# Fitting a minibinder to a universal stress protein

The site posed a problem of mixed chemistry: acidic side chains, which are costly to strip of water, lay among aromatic and aliphatic ones, much of the surface on loops. The target was a universal stress protein from Acidimicrobiia, possibly a single domain of it, and the binder had 76 residues. No binder here was made or assayed, and all structures and outcomes were computed.

Target sequence: MANDPTLPTSLDQLDPAVRAVVEQASTILVPVDDGTDDAYGRARDVAVELAKLGDAKLVLLDRVDTTYADTPRVFELTRDEVAAIDRPYLLDQLDSAAEAGVSVTAFQHSLPGDEALTDAVNQVGADAVVVPSSLDAPGFLTRLKHESAEERAVDAAPDGIPVLAVGDDGTVSVSPPRGQ

Starting binder: NDEEGEILFREEEPEGDEEYRRMLVIAKVNGKPTTFLFEIAKDDTERADKVRSLVKQFAEKPKETVEQFKELARSR

Predicted structure:
Amino acid sequence: MANDPTLPTSLDQLDPAVRAVVEQASTILVPVDDGTDDAYGRARDVAVELAKLGDAKLVLLDRVDTTYADTPRVFELTRDEVAAIDRPYLLDQLDSAAEAGVSVTAFQHSLPGDEALTDAVNQVGADAVVVPSSLDAPGFLTRLKHESAEERAVDAAPDGIPVLAVGDDGTVSVSPPRGQ
Amino acid sequence: NDEEGEILFREEEPEGDEEYRRMLVIAKVNGKPTTFLFEIAKDDTERADKVRSLVKQFAEKPKETVEQFKELARSR
């Protein structure tokens, strides 16, 4: 009897604040995990649909755990390069988004974690970032745990770049700015 | 030589006022890939040539070459 999350199929289904972002965005960025976190998978699926609805480019930002770099950098990977780095989930997501008709690219940061998001947003010119919502964790557990993906994205996003949070049921909301 | 290796290499030339070239290496040894990204000053031809030399060397000694890439990445 669990509710399956639903994907947005029209702009009219979106919260008005979200719709305003999607209508204006030329480039949407979504962090991608290694396929083990359903929340990231949901956020990516929603991001694909938002990109379709807004006719925007989609940037998949890969988590990096095996890259050696002499300086931190965000860099684009070609499809052949994605295939070569043994990231089959990323390759599948790249192909799936392209098959859905979305203009999509994959980017990787030379260092793992949240440092990459700020650089990626600036380098690709992202107009919005899509991440999983923090609403899945009770407030008291949040005090004892790592920052959520939503909280990290809000902290990392440059001023004026909206963060769109995707909940377990597929609902999309605009995250409050830092300090709200 | 009983090591199997595959390598991809791409250089990006500096554009405009950029002072650095970027060189991307993806080296796969016995199915395990390692990715290297070098940002090299455009006038540091010795370091760029070292990367290119290691790319050429890779087919002959893949495992040793990956370790040399790691050392080069650490030795800015």
């Amino acid at each position: 009897m669990a509710n399956d999350p639903t994907l947005p199929t029209s702009l009219d289904q979106l919260d008005p604040a979200v719709r305003a972002v999607v209508e204006q965005a030329s480039t949407i960025l979504v962090p991608v995990d290694d396929g083990t976190d359903d929340a990231y998978g949901r956020a990516r699926d929603v991001a694909v649909e938002l990109a379709k609805l807004g006719d925007a480019k989609l940037v998949l930002l890969d988590r990096v755990d095996t890259t050696y770099a002499d300086t931190p950098r965000v860099f684009e990977l070609t499809r052949d390069e994605v295939a070569a780095i043994d990231r089959p989930y990323l390759l599948d997501q790249l192909d799936s988004a392209a098959e859905a008709g979305v203009s999509v690219t994959a980017f990787q940061h030379s260092l793992p974690g949240d440092e990459a998001l700020t650089d990626a947003v600036n380098q690709v010119g992202a107009d919005a970032v899509v991440v999983p919502s923090s609403l899945d964790a009770p407030g008291f557990l949040t005090r004892l745990k790592h920052e959520s993906a939503e909280e990290r994205a809000v902290d990392a996003a440059p001023d004026g770049i909206p963060v769109l949070a995707v909940g377990d049921d597929g609902t999309v909301s605009v995250s409050p700015p830092r300090g709200q | 030589n009983d090591e199997e290796g595959e390598i991809l290499f791409r250089e990006e030339e500096p554009e405009g006022d950029e002072e650095y070239r970027r060189m991307l290496v993806i080296a796969k040894v016995n199915g395990k890939p390692t990715t290297f990204l070098f940002e090299i000053a455009k006038d540091d031809t010795e370091r760029a040539d070292k990367v290119r030399s290691l790319v050429k060397q890779f087919a002959e000694k893949p495992k040793e070459t990956v370790e040399q890439f790691k050392e080069l990445a650490r030795s800015r």

The binder's third strand formed backbone hydrogen bonds with the target loop bearing Tyr68 and Asp70, while its first two strands reached the target helix bearing Glu81 and Ile85. Each variant carried substitutions in the binder and was compared with the baseline, the best design up to that point.

## The target's Asp70 loop and Glu81 helix

With tyrosine in place of Arg47, arginine in place of Ala73 and glutamine in place of Arg76, predicted affinity fell. The binder's Arg47, on its first helix, and Arg76, at its tail, had both formed salt bridges with the target's Asp70, which Ala73 only grazed. Losing those bridges may have mattered, but the variant could not be placed reliably, and the baseline stood.

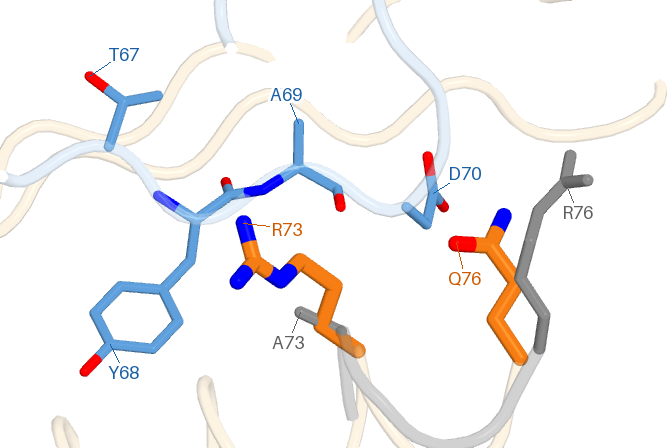
Arg73 and Gln76, overlaid on the earlier pose near the target's Tyr68 and Asp70, with old side chains gray, new ones orange and target residues blue. Dashes in these pictures mark polar contacts in a single prediction; the text follows the consensus of the predictions, so the two can differ.

Per the model, binding with arginine in place of Pro33 moved sharply downward. This third-strand proline had rested against the target's Ile85 and Asp86. No dependable pose remained, suggesting that its compact ring or its restraint on the backbone mattered.

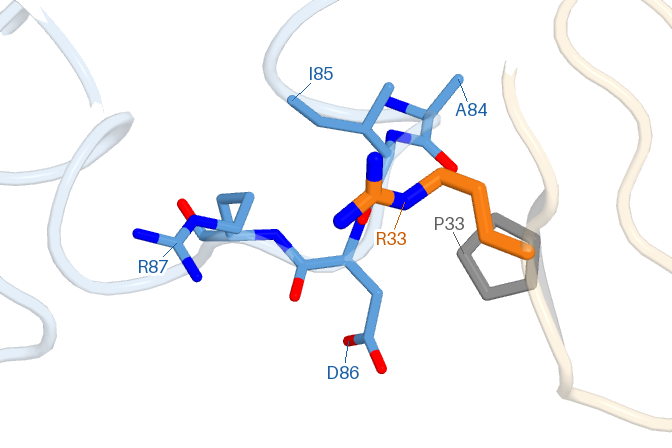
Arginine in place of Pro33, overlaid on the earlier pose by the target's Ile85 and Asp86.

Given isoleucine in place of Leu8 and valine in place of Ala73, the binder was predicted to bind more readily. Ile8, on the first strand, touched the target's Glu81 as leucine had. Val73, on the second helix, packed against the target's Tyr68, Ala69 and Asp70, plausibly filling space that alanine left open, though neither substitution was tried alone. Both entered the baseline.

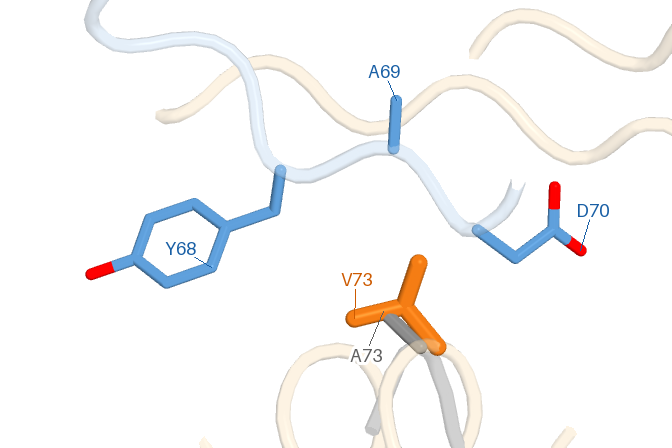
Valine in place of Ala73 beside the target's Tyr68, Ala69 and Asp70.

The variant with histidine in place of both Arg10 and Arg22 and leucine in place of Pro33 had much lower computed affinity. The binder's Arg10 had bonded to the backbone of the target's Glu76 and paired with Glu81, whereas Arg22 lay against the like-charged target Arg73. With no trustworthy pose and the proline also gone, the cause could not be assigned.

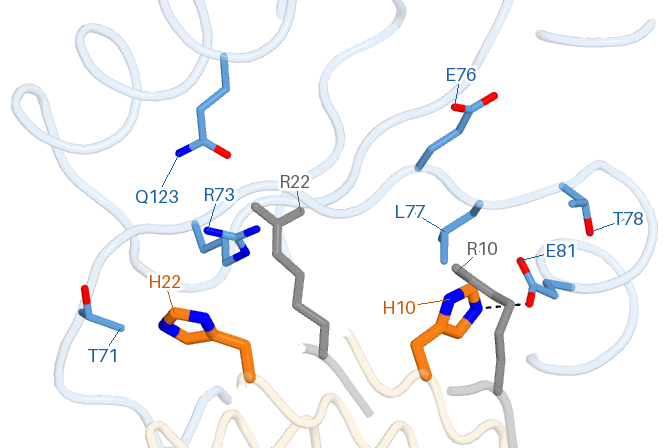
Histidines in place of Arg10 and Arg22 near the target's Arg73, Glu76 and Glu81.

## Around the target's Tyr68 and Asp70

Methionine in place of Lys70 was expected to strengthen the complex, and it joined the baseline. Both side chains packed from the second helix onto the target's Tyr68, but methionine probably covered the ring without the cost of partly burying a charge. The binder's Leu37 also gained contact with the target's Ala69, while Ile8 slipped off Glu81.

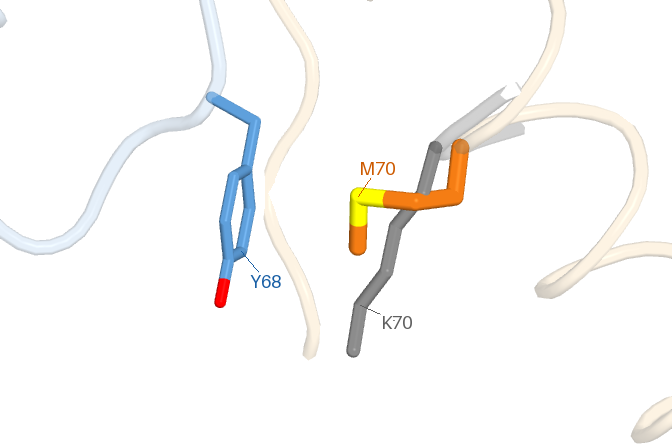
Methionine in place of Lys70 against the target's Tyr68.

With asparagine in place of Arg76, predicted affinity stayed about where it was. Packing and a salt bridge to the target's Asp70 gave way to a hydrogen bond with that residue's backbone. The tail's charge thus seemed dispensable, although the baseline kept arginine.

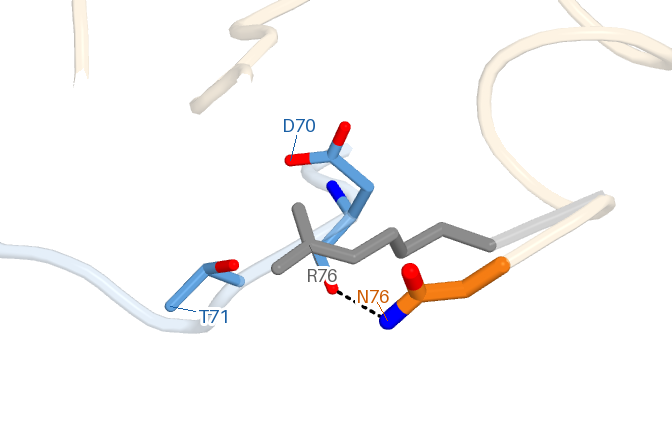
Asparagine in place of Arg76 near the target's Asp70 and Thr71.

## The binder's second and third strands

Modelled binding with valine in place of Leu24 moved downward. From the second strand, leucine had reached the target's Phe75 and Glu81; valine only brushed Leu77 and Glu81. It was probably too short, and new contacts from the binder's Ile8 and Arg10 did not compensate.

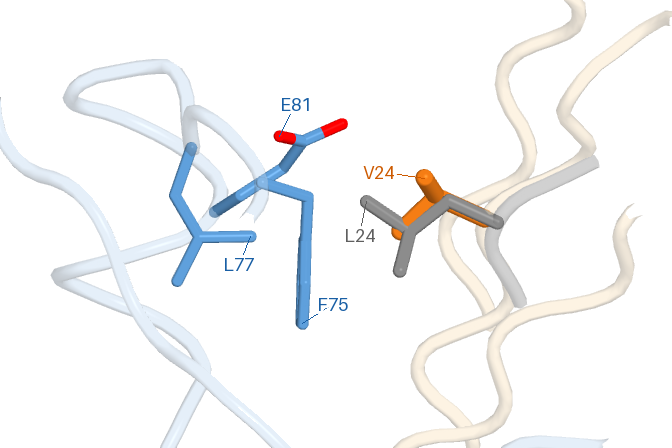
Valine in place of Leu24 facing the target's Phe75, Leu77 and Glu81.

Given histidine in place of Ile26 and serine in place of Phe38, the binder was predicted to bind far less readily. Ile26 had packed on the target's Glu81, Ala84 and Ile85; histidine added a hydrogen bond to Glu81 but lost Ala84. Ser38 bonded to the target's Asp70, which phenylalanine had scarcely touched, while the binder's Leu24 and Pro33 each lost a contact. New hydrogen bonds apparently could not repay the loss of nonpolar bulk.

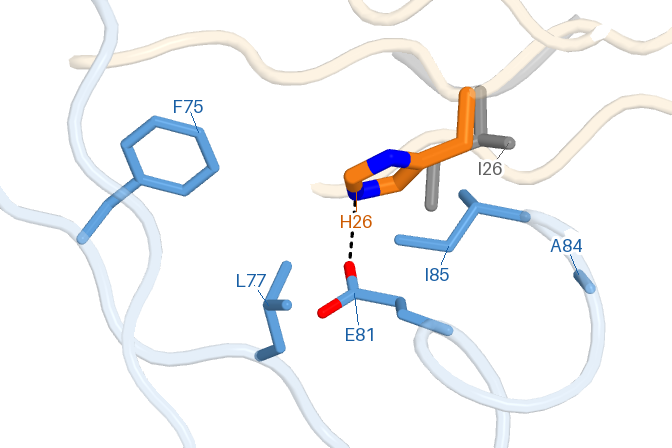
Histidine in place of Ile26 beside the target's Glu81, Ala84 and Ile85.

The variant with leucine in place of Arg22, serine in place of Glu39 and aspartate in place of Lys61 had higher computed affinity and became the baseline. Leu22 packed on the target's Arg73, where arginine had brought two positive charges together. Ser39 kept the backbone hydrogen bond to the target's Asp70 but gave up a salt bridge with Arg73 and packing on Thr71. Loop position 61 made no steady contact before or after. Relief of repulsion was a plausible explanation, but no substitution was isolated.

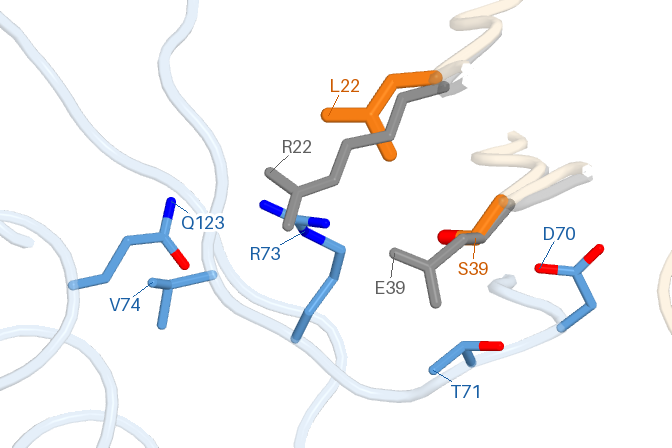
Leucine in place of Arg22 and serine in place of Glu39 near the target's Asp70, Thr71 and Arg73.

Arginine in place of Leu24 was expected to weaken the complex greatly. Leucine had packed on the target's Glu81, yet arginine formed no salt bridge there and lay against Phe75 instead. Together with the valine result, this suggested a need for both leucine's reach and its nonpolar character.

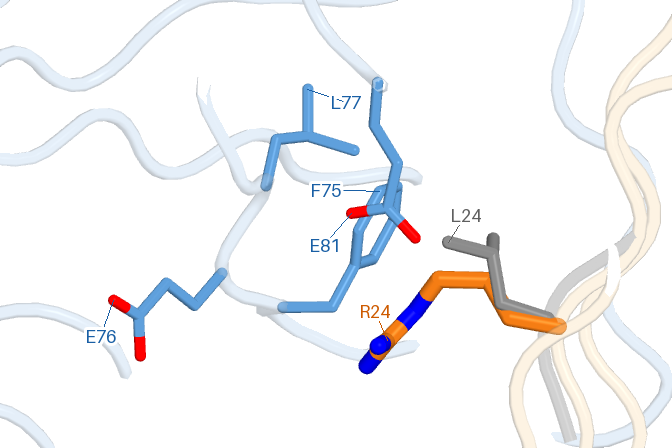
Arginine in place of Leu24 near the target's Phe75 and Glu81.

With valine in place of Thr35, predicted affinity barely changed, and threonine stayed. The similarly shaped valine preserved packing on the target's Thr67 and the backbone pairing with Tyr68, and added contact with Ile85. The hydroxyl seemed unnecessary.

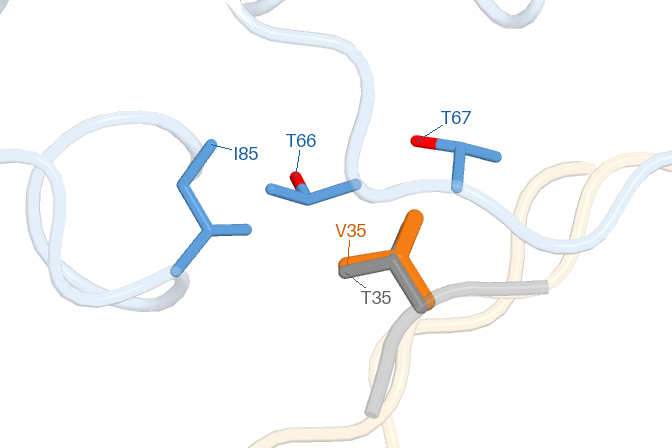
Valine in place of Thr35 beside the target's Thr67 and Ile85.

Per the model, binding with leucine in place of Phe38 and isoleucine in place of Arg47 moved steeply downward. Leu38 packed on the target's Asp70 more than phenylalanine had, while Ile47 lost the salt bridge to it and made no lasting contact. Hydrocarbon is a poor partner for a carboxylate, which may explain the loss, although the binder's Arg76 regained its own bridge.

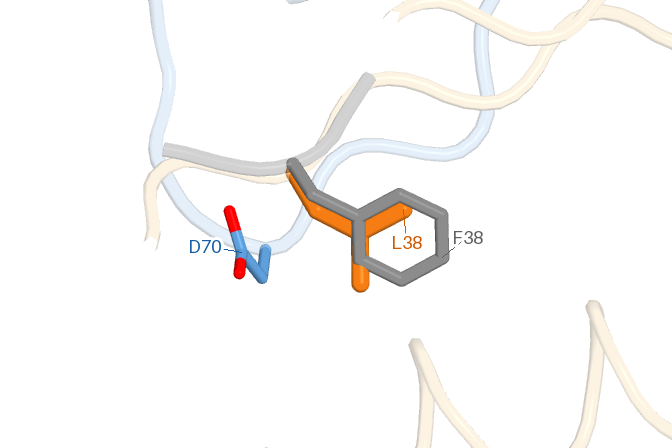
Leucine in place of Phe38 next to the target's Asp70.

Given tyrosine in place of Leu37, isoleucine in place of Phe38 and lysine in place of Arg47, the binder was predicted to bind much less readily. Tyr37 kept the backbone pairing and contact with the target's Ala69 and Phe75, trading Arg73 for Thr67 and Val74. Lys47 still paired with the target's Asp70, and Ile38 hardly met it, like its predecessor. These contacts did not explain the drop; Phe38 may have supported the binder's own fold.

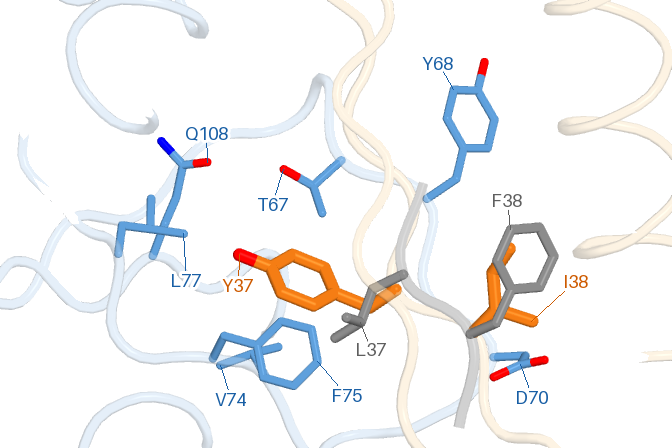
Tyrosine in place of Leu37 and isoleucine in place of Phe38 near the target's Tyr68, Asp70 and Phe75.

## The rim of the binder's sheet

The variant with glutamine in place of Ile8 had about the same computed affinity and was not adopted. Isoleucine had only skimmed the target's Asp80, Glu81 and Ala84, whereas glutamine hydrogen-bonded to the backbone of Asp80. At this edge, such a bond may have been worth little more than one to water.

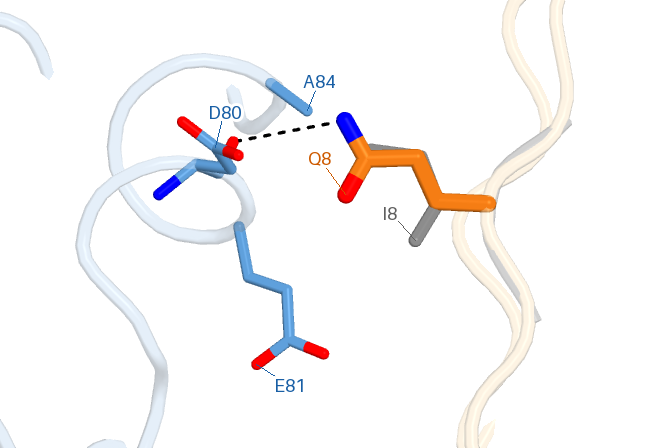
Glutamine in place of Ile8 near the target's Asp80, Glu81 and Ala84.

Phenylalanine in place of Pro33 together with arginine in place of Phe36 was expected to weaken the complex severely. The proline had lain on the target's Ile85 and Asp86, and Phe36 on Tyr68. No credible pose emerged, as with the earlier proline substitutions, though losing the aromatic contact could also have contributed.

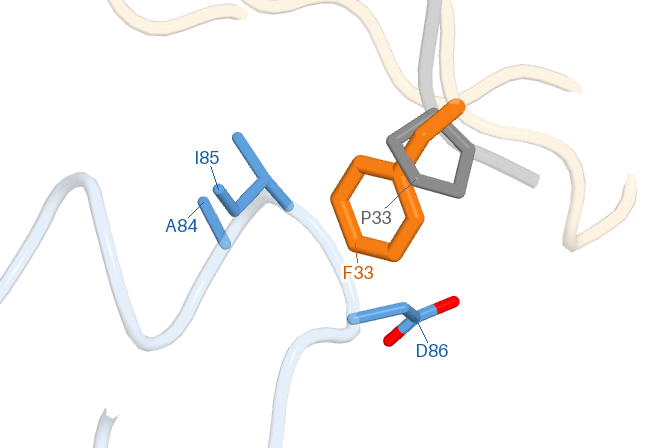
Phenylalanine in place of Pro33, overlaid on the earlier pose by the target's Ile85 and Asp86.

With lysine in place of Arg10, isoleucine in place of Arg47 and phenylalanine in place of Met70, predicted affinity fell sharply. The original residues had engaged the target's Glu76 and Glu81, Asp70, and Tyr68, respectively. The variant's placement was too uncertain to show which change did the damage.

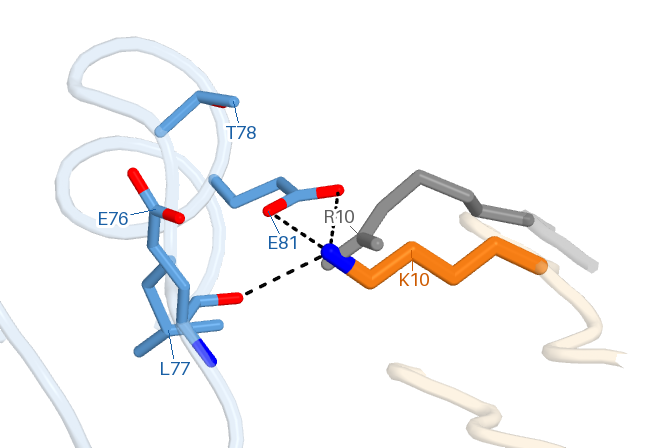
Lysine in place of Arg10 near the target's Glu76 and Glu81.

## What the target wanted

The best design carried Ile8, Leu22, Ser39, Asp61, Met70 and Val73. It had a confidently modelled interface and was predicted to bind far better than the starting binder.

Final binder: NDEEGEIIFREEEPEGDEEYRLMLVIAKVNGKPTTFLFSIAKDDTERADKVRSLVKQFAEDPKETVEQFMELVRSR

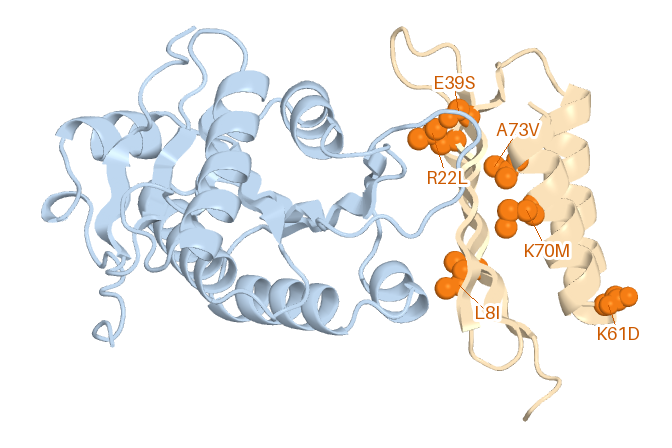
The final complex, with the target pale blue, the binder pale orange and side chains that differ from the start as orange spheres.

The predictions favored a binder strand paired through Thr35, Leu37 and Ser39 with the backbone of the target's Tyr68 and Asp70, and nonpolar cover for Tyr68 from Phe36, Met70 and Val73. Toward the target's helix they favored the binder's Leu24, Ile26 and Pro33, and opposite the target's Arg73, an uncharged Leu22. The binder's Arg10 and Arg47 supplied salt bridges to the target's Glu81 and Asp70. These arginines and Phe38 appeared worth keeping, although they were only ever changed alongside other residues.

Binder positions 8, 35 and 76 tolerated the alternatives tried. The predictions argued against shortening or charging Leu24, replacing Pro33, and trading nonpolar bulk for hydrogen bonds at positions 26 and 38 together.